Varying an antibody Fv against a DUF721 domain-containing protein

An arginine on a helix was the most distinctive residue of this site, its long, positively charged side chain approached by both chains of the antibody in the starting model. It belonged to a DUF721 domain-containing protein from Actinomycetota. Structures and the effects of every change were predicted by computer, not measured.

Target sequence: MKKQKGPERINIEENSLGINFKKSEQIKNYFNKSSYPWKNDIVTGPLVNNVFIIYVNSKRLQDVIELESLKIINNIEKKLGFSVNSILVQLQNNQQK

Starting Fv: VH: QVQLLESGAELARPGASVKLSCKASGYTFTSYTMQWVRQRPGQGLEWIGAIYPGSGSTRYSQKFKGKATLTADTSSSTASMQLSSLASEDSAVYYCARYEPFELYWGQGTSVTVSS VL: DIQMTQSPSSLSASLGGKVTITCKANQDIEHYVAWYQHKPGKGPRLLIYYARLLESGISSRFSGSGSGRDYSFSISNLEPEDAATYYCLQYLSSRLTFGGGTKLEIK

The two are predicted to dock like this:
């Protein structure tokens, strides 16, 4: 008889859109406790199909996070014990005119 | 466009206090820290401290703890710094600056002269 | 607090030349250093951020490099408008610190 391995546990933590709410909250808390000088200049989004979304209001910050994305992913995996495929940094235009 | 309008020049006697203001416009005041920096004549830039207007959270250089007090009024988009127990070494130009990673957007500066 | 030791404190150079200014931190600051130009009567102007990234609208005559504790900033093909005081700023910590500044004069 074949043993069912872990896929059902993984599916329990995700909705039908591929959002992993538990891992999303863990990554949010990781950034809140981090020493990144920009940790308060971002809004963390969800982990969707292992892509973590970060929202920023600054092109400079978008560029720096994208440049550091592999390092950030390695730090997340080391600290939290699960993989992240990539970080998607989305620039939000909150300019007042 | 980001604009920081600082209050006018101050002349004070030793031991007095002054309150400098910095009125912000052209951005969401509560979303960015406001930094305070001074420059004494012939000297470099010295960081005094910062305030996050959204929460009122402050940080101070160790040198300026007890000297400077930072506040923010979100209804008027105005950050303020009170300097207490003024001495001659406090004569300087004082700047407010909005921090946006990784740039400071500076006001025009406020001159404070402490005459003994 | 993070200390930034900037050198030299002043220098004089000829038009068309090149100058290099250094900042040394008392700890690893992970490229979180910016370089500013400050002219009398104006607020400081950002030139370089994240040690080596050129700010939008700034001439490529300005450059930055370095890692760990040791950072450098250079101006090539010096122009009269480059006469100013230059500062490094660390922003790894929210308790910002400036280098002591370098006053550049153009002969």
């Amino acid at each position: 008889m074949k043993k069912q391995k872990g896929p059902e546990r993984i599916n329990i933590e995700e909705n039908s859109l591929g959002i992993n709410f538990k891992k999303s909250e863990q990554i949010k808390n990781y950034f809140n406790k981090s020493s990144y000088p920009w940790k308060n200049d971002i809004v963390t989004g969800p982990l969707v199909n292992n892509v973590f979304i970060i929202y920023v209001n600054s092109k400079r910050l978008q560029d720096v996070i994208e440049l550091e994305s592999l390092k950030i992913i390695n730090n997340i995996e080391k600290k939290l014990g699960f993989s992240v495929n990539s970080i998607l940094v989305q620039l939000q235009n909150n300019q007042q005119k | 466009q980001v604009q920081l309008l600082e209050s006018g020049a101050e002349l004070a006697r030793p031991g007095a206090s002054v309150k400098l203001s910095c009125k912000a416009s052209g951005y969401t005041f509560t979303s960015y820290t406001m930094q305070w920096v001074r420059q004494r004549p012939g000297q470099g830039l010295e960081w005094i401290g910062a305030i996050y207007p959204g929460s009122g959270s402050t940080r101070y250089s160790q040198k300026f703890k007890g000297k400077a007090t930072l506040t923010a009024d979100t209804s008027s988009s105005t950050a303020s710094m009170q300097l207490s127990s003024l001495a001659s070494e406090d004569s300087a130009v004082y700047y407010c600056a909005r921090y946006e990673p990784f740039e400071l957007y500076w006001g025009q500066g406020t001159s404070v002269t402490v005459s003994s | 607090d993070i200390q930034m030791t900037q050198s030299p404190s002043s220098l004089s150079a000829s038009l068309g030349g090149k100058v290099t200014i250094t900042c040394k931190a008392n700890q690893d600051i992970e490229h979180y250093v910016a370089w500013y130009q400050h002219k009398p009567g104006k607020g400081p102007r950002l030139l370089i951020y994240y040690a080596r990234l050129l700010e939008s609208g700034i001439s490529s005559r300005f450059s930055g490099s370095g890692s760990g504790r040791d950072y450098s900033f250079s101006i090539s093909n010096l122009e009269p408008e480059d006469a100013a005081t230059y500062y490094c700023l660390q922003y790894l910590s929210s308790r910002l610190t400036f280098g002591g500044g370098t006053k550049l004069e153009i002969k």

Residues are numbered sequentially along each chain, not by an antibody convention. The arginine, target R60, lay in a helical stretch with L61, D63, V64, L67 and E68, flanked by loops carrying S35, P37, W38, N57 and S58. Heavy-chain E103 and light-chain E55 formed salt bridges with it, while light-chain Y32, Y49 and Y50 lay against the helical stretch and a neighbouring loop. Each variant was compared with the reference, the best design up to that point.

Heavy-chain P101S came out level with the starting design in the prediction. The proline, in CDR-H3, had rested against target D41 and L61 and made a backbone hydrogen bond to S58. Serine kept only the contact with L61. Neither the rigid ring nor the lost contacts appeared essential, but with no gain the proline stayed.

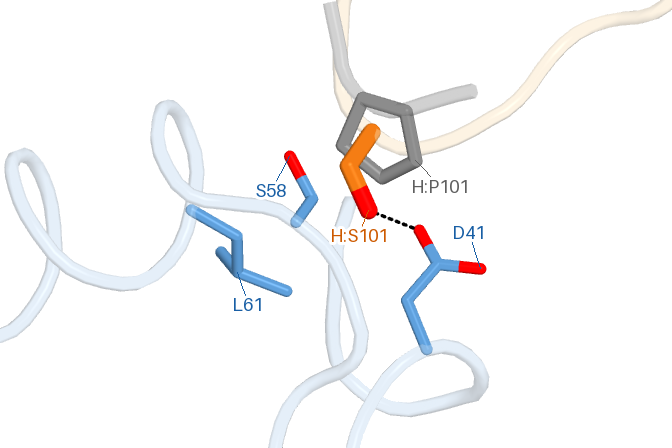
Heavy-chain P101S is shown with target D41, S58 and L61, with the old side chain in gray, the new one in orange and the target's residues in blue. Only one of the repeated predictions is pictured each time, with dashes for its possible hydrogen bonds; the text counts only contacts that most of the models share.

Light-chain L92R outperformed the reference in silico. Leucine at this CDR-L3 position had offered only nonpolar contact with target P37. Arginine instead formed hydrogen bonds to both the backbone and the side chain of target S35. Its length and its hydrogen-bond donors probably suited a loop with exposed oxygen atoms, and the variant became the reference.

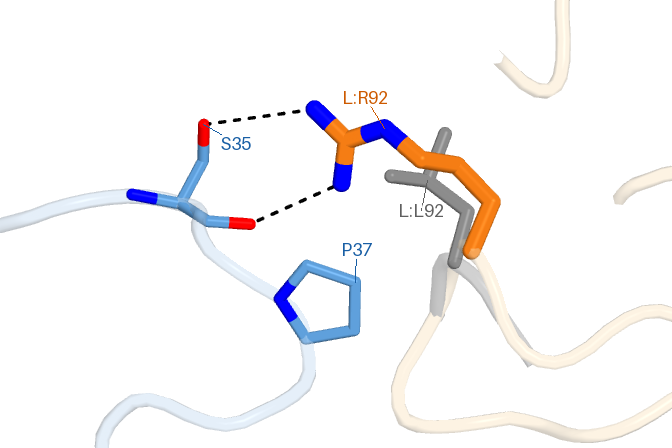
Light-chain L92R is shown with target S35 and P37.

Light-chain Y50W+L53M fell far behind in the prediction. In CDR-L2, Y50 had lain across target V64, L67 and E68 and hydrogen-bonded to E68, while L53 touched L67. The variant could not be placed reliably on the target, so its contacts were unknown. Tryptophan is bulkier and lacks the tyrosine hydroxyl, and methionine is more flexible than leucine. Either change could have been responsible, and both were discarded.

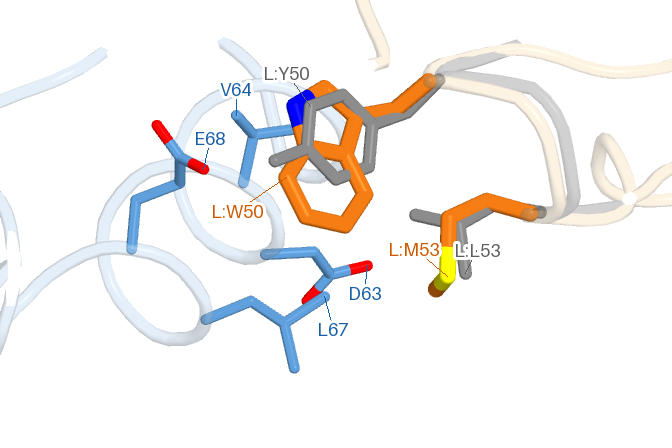
Light-chain Y50W+L53M is shown with target D63, V64, L67 and E68.

Light-chain Y32A underperformed in silico. This CDR-L1 tyrosine had packed against target P37 and W38 and hydrogen-bonded to W38 and E68, linking the loop to the helix. Alanine made no lasting contact. Elsewhere, heavy-chain E100 and P101 gained backbone hydrogen bonds to target R60, but heavy-chain E103 lost its salt bridge and light-chain R92 its bond to the S35 side chain. A methyl group evidently could not do the work of a ring and a hydroxyl, and tyrosine was kept.

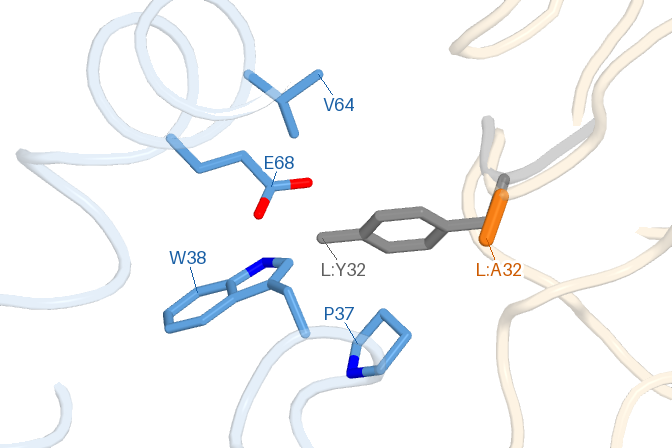
Light-chain Y32A is shown with target P37, W38, V64 and E68.

With light-chain L53Y, the design came out far behind in the prediction. Leucine had made a simple hydrophobic contact with target L67, and with tyrosine no dependable complex emerged. The larger, rigid ring may have crowded the helix, although there were no contacts to confirm this. Leucine remained.

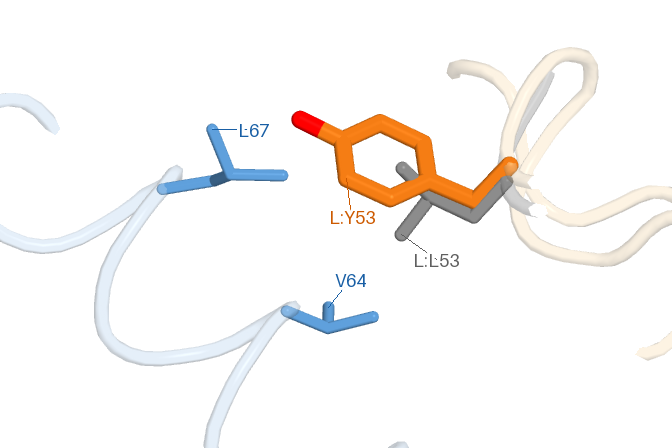
Light-chain L53Y is shown with target V64 and L67.

Light-chain Y49D underperformed by a wide margin in silico. Although a framework residue, Y49 had packed directly against target R60 and V64, and the variant's position on the target was uncertain. Aspartate might seem a natural partner for arginine, but it is short, offers little surface to valine and would bring negative charge near target D63. The lost ring was a likely cause, and the change was dropped.

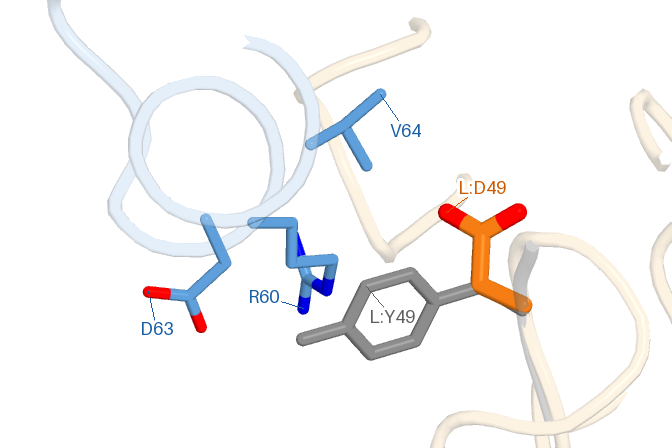
Light-chain Y49D, laid onto the earlier design's pose, is shown with target R60, D63 and V64.

Light-chain Y91S came out ahead in the prediction. Tyrosine and serine alike only grazed target P37 from CDR-L3, and the one other difference was that heavy-chain F102 lost contact with target L61. The contacts did not explain the gain, though removing a bulky ring may have let nearby loops settle differently. The new reference carried S91 along with R92.

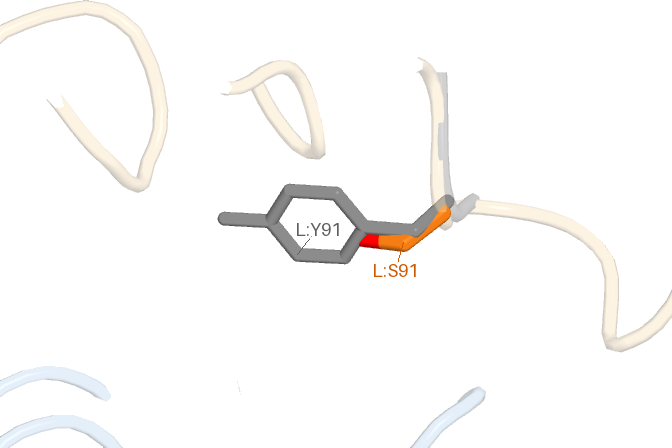
Light-chain Y91S is shown with no target residue close enough to be drawn.

Heavy-chain T28V performed on a par with the reference in silico. The CDR-H1 threonine had brushed target N94 and Q95, and valine, similar in shape but lacking the hydroxyl, made no consistent contact. So marginal an interaction seemed to contribute little, and the change was not kept.

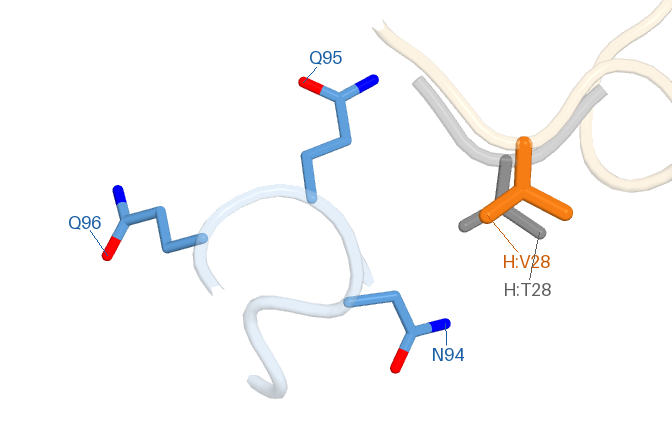
Heavy-chain T28V is shown with target N94, Q95 and Q96.

The prediction also showed little difference for heavy-chain S31D. Serine, again in CDR-H1, had been in faint contact with target N57 and N94, and aspartate engaged neither steadily. Heavy-chain E100 picked up a hydrogen bond to target S58, to no evident benefit. The added charge had apparently found no partner, and the reference stood.

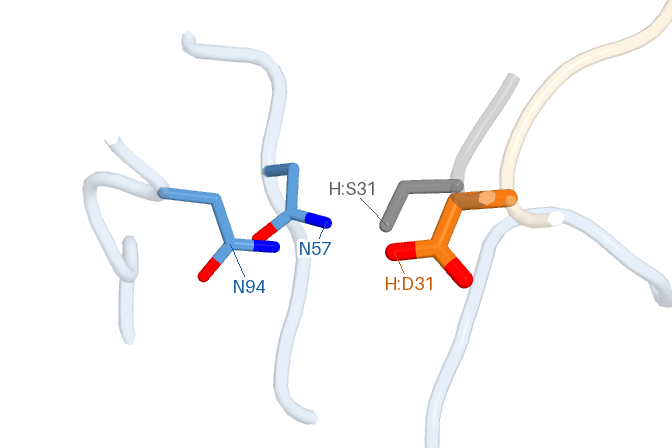
Heavy-chain S31D is shown with target N57 and N94.

Light-chain Y49S finished far behind in the prediction. In this reference, the tyrosine hydrogen-bonded to target D63 as well as lying against R60 and V64. The serine variant yielded no trustworthy binding arrangement. Since a neutral residue failed as aspartate had, charge alone was an unlikely explanation. Both lacked the ring and the reach of tyrosine, which was retained.

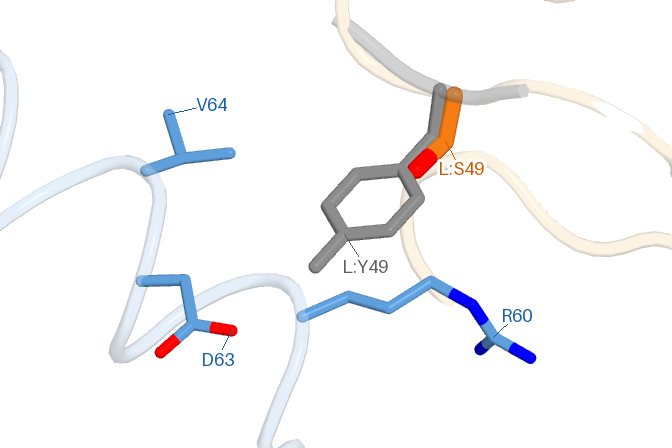
Light-chain Y49S is shown with target R60, D63 and V64.

Combining heavy-chain T28S+light-chain S91T left the design about even in silico. The slight contact of heavy-chain position 28 moved from target N94 and Q95 to Q96, and light-chain T91 skimmed P37 as serine had. Light-chain Y32 and L53 gained packing with target V64 and L67, respectively. Meanwhile heavy-chain Y32 and P101 lost packing with N57 and L61, and heavy-chain E100 lost a salt bridge to R60. These shifts may have offset one another, and neither change was carried forward.

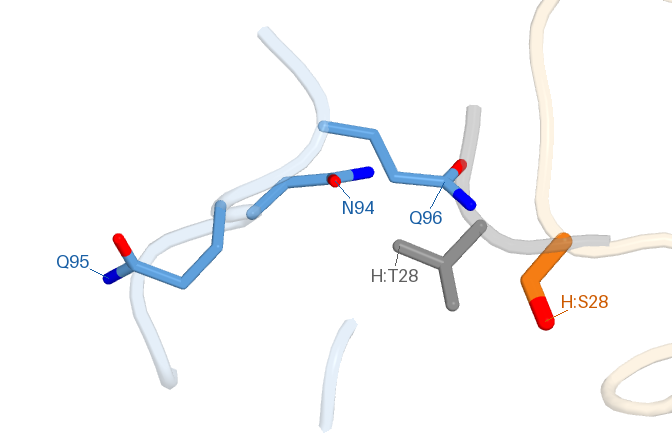
Heavy-chain T28S is shown with target N94, Q95 and Q96.

Heavy-chain S31T+F102Y outperformed the reference in silico. Threonine, with its extra methyl group, packed against target N57, which serine had scarcely reached. In CDR-H3, F102 had rested on target V64, whereas Y102 covered R60 as well. Backbone hydrogen bonds also appeared, from heavy-chain Y32 to the main chain of N57 and from the main chain of heavy-chain E100 and P101 to R60. In exchange, P101 left D41 and L61, and heavy-chain E103 lost its salt bridge. A closer fit from N57 to R60 plausibly outweighed these losses, but the credit could not be divided between the changes. Both entered the reference.

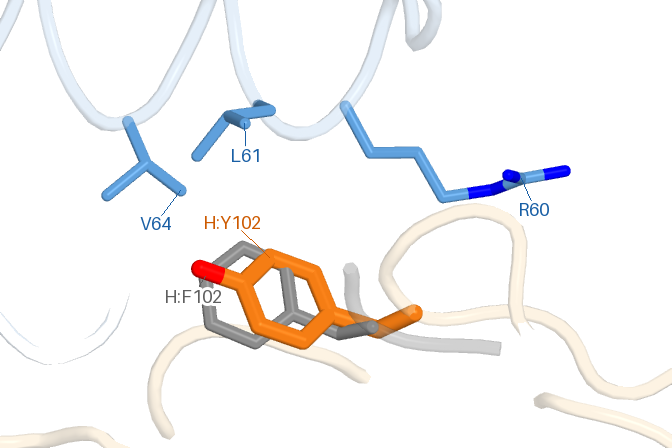
Heavy-chain F102Y is shown with target R60, L61 and V64.

Heavy-chain Y27F+Y32F came out neither ahead nor behind in the prediction. Each change removed a hydroxyl from CDR-H1. F27 packed against target Q95, which tyrosine had only brushed, and F32 stayed against N57 but gave up the hydrogen bond to its backbone. Heavy-chain P101 regained contact with target D41. That hydrogen bond was either dispensable or compensated by the added packing, and both tyrosines stayed.

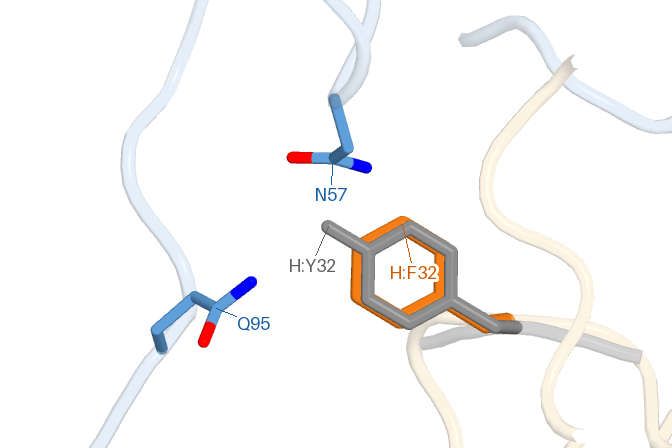
Heavy-chain Y32F is shown with target N57 and Q95.

Light-chain Y49Q+Y50K heavily underperformed in silico. Together the tyrosines had covered target R60, V64, L67 and E68 and hydrogen-bonded to D63 and E68. The variant found no convincing position on the target. Glutamine could in principle bond to D63 and lysine pair with E68, but flexible polar chains are probably poor substitutes for rings over valine and leucine. Their separate effects were unknown, and neither was adopted.

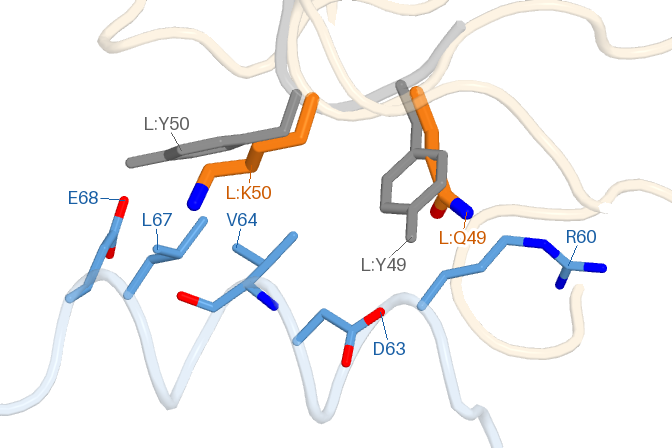
Light-chain Y49Q+Y50K, laid onto the earlier design's pose, is shown with target R60, D63, V64, L67 and E68.

Heavy-chain E103D roughly matched the reference in the prediction. Glutamate at this CDR-H3 position was by then only in slight contact with target R60. The shorter aspartate packed against it and restored the salt bridge, while light-chain Y32 lost its packing against target E68. With light-chain E55 already paired to the arginine, another acid may have added little, and the reference was unchanged.

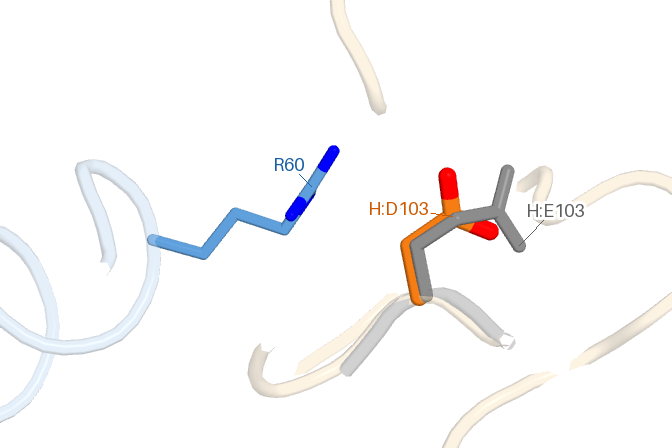
Heavy-chain E103D is shown with target R60.

The best design overall combined light-chain Y91S+L92R with heavy-chain S31T+F102Y. It came out far ahead of the starting design in the prediction, and its interface was modelled with confidence.

Final Fv: VH: QVQLLESGAELARPGASVKLSCKASGYTFTTYTMQWVRQRPGQGLEWIGAIYPGSGSTRYSQKFKGKATLTADTSSSTASMQLSSLASEDSAVYYCARYEPYELYWGQGTSVTVSS VL: DIQMTQSPSSLSASLGGKVTITCKANQDIEHYVAWYQHKPGKGPRLLIYYARLLESGISSRFSGSGSGRDYSFSISNLEPEDAATYYCLQSRSSRLTFGGGTKLEIK

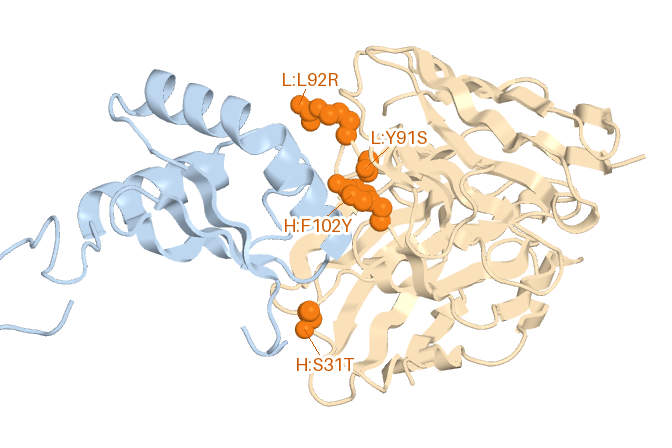
The whole final complex is shown with the target in pale blue, the binder in pale orange and the side chains that differ from the start as orange spheres.

For this target, the predictions favored tyrosines spread over the helical surface from R60 to E68, with rings against the nonpolar patches and hydroxyls toward the polar groups. Light-chain Y49 served target R60, D63 and V64, light-chain Y50 served V64, L67 and E68, and light-chain Y32 joined the helix to P37 and W38. Beside them, target L67 suited the compact leucine at light-chain position 53. In the final model, target R60 was held by light-chain L46 and Y49, heavy-chain Y102, the CDR-H3 backbone and an acid, light-chain E55.

Around this core, the predictions favored a long hydrogen-bond donor at light-chain position 92 for target S35, a small residue at light-chain position 91, and heavy-chain T31 and Y102 as a pair. The changes tried at heavy-chain positions 27, 28, 32, 101 and 103 made little difference. What the predictions argued against was shrinking light-chain Y32 or Y49, placing a ring at light-chain position 53, or replacing light-chain Y50 together with a neighbour.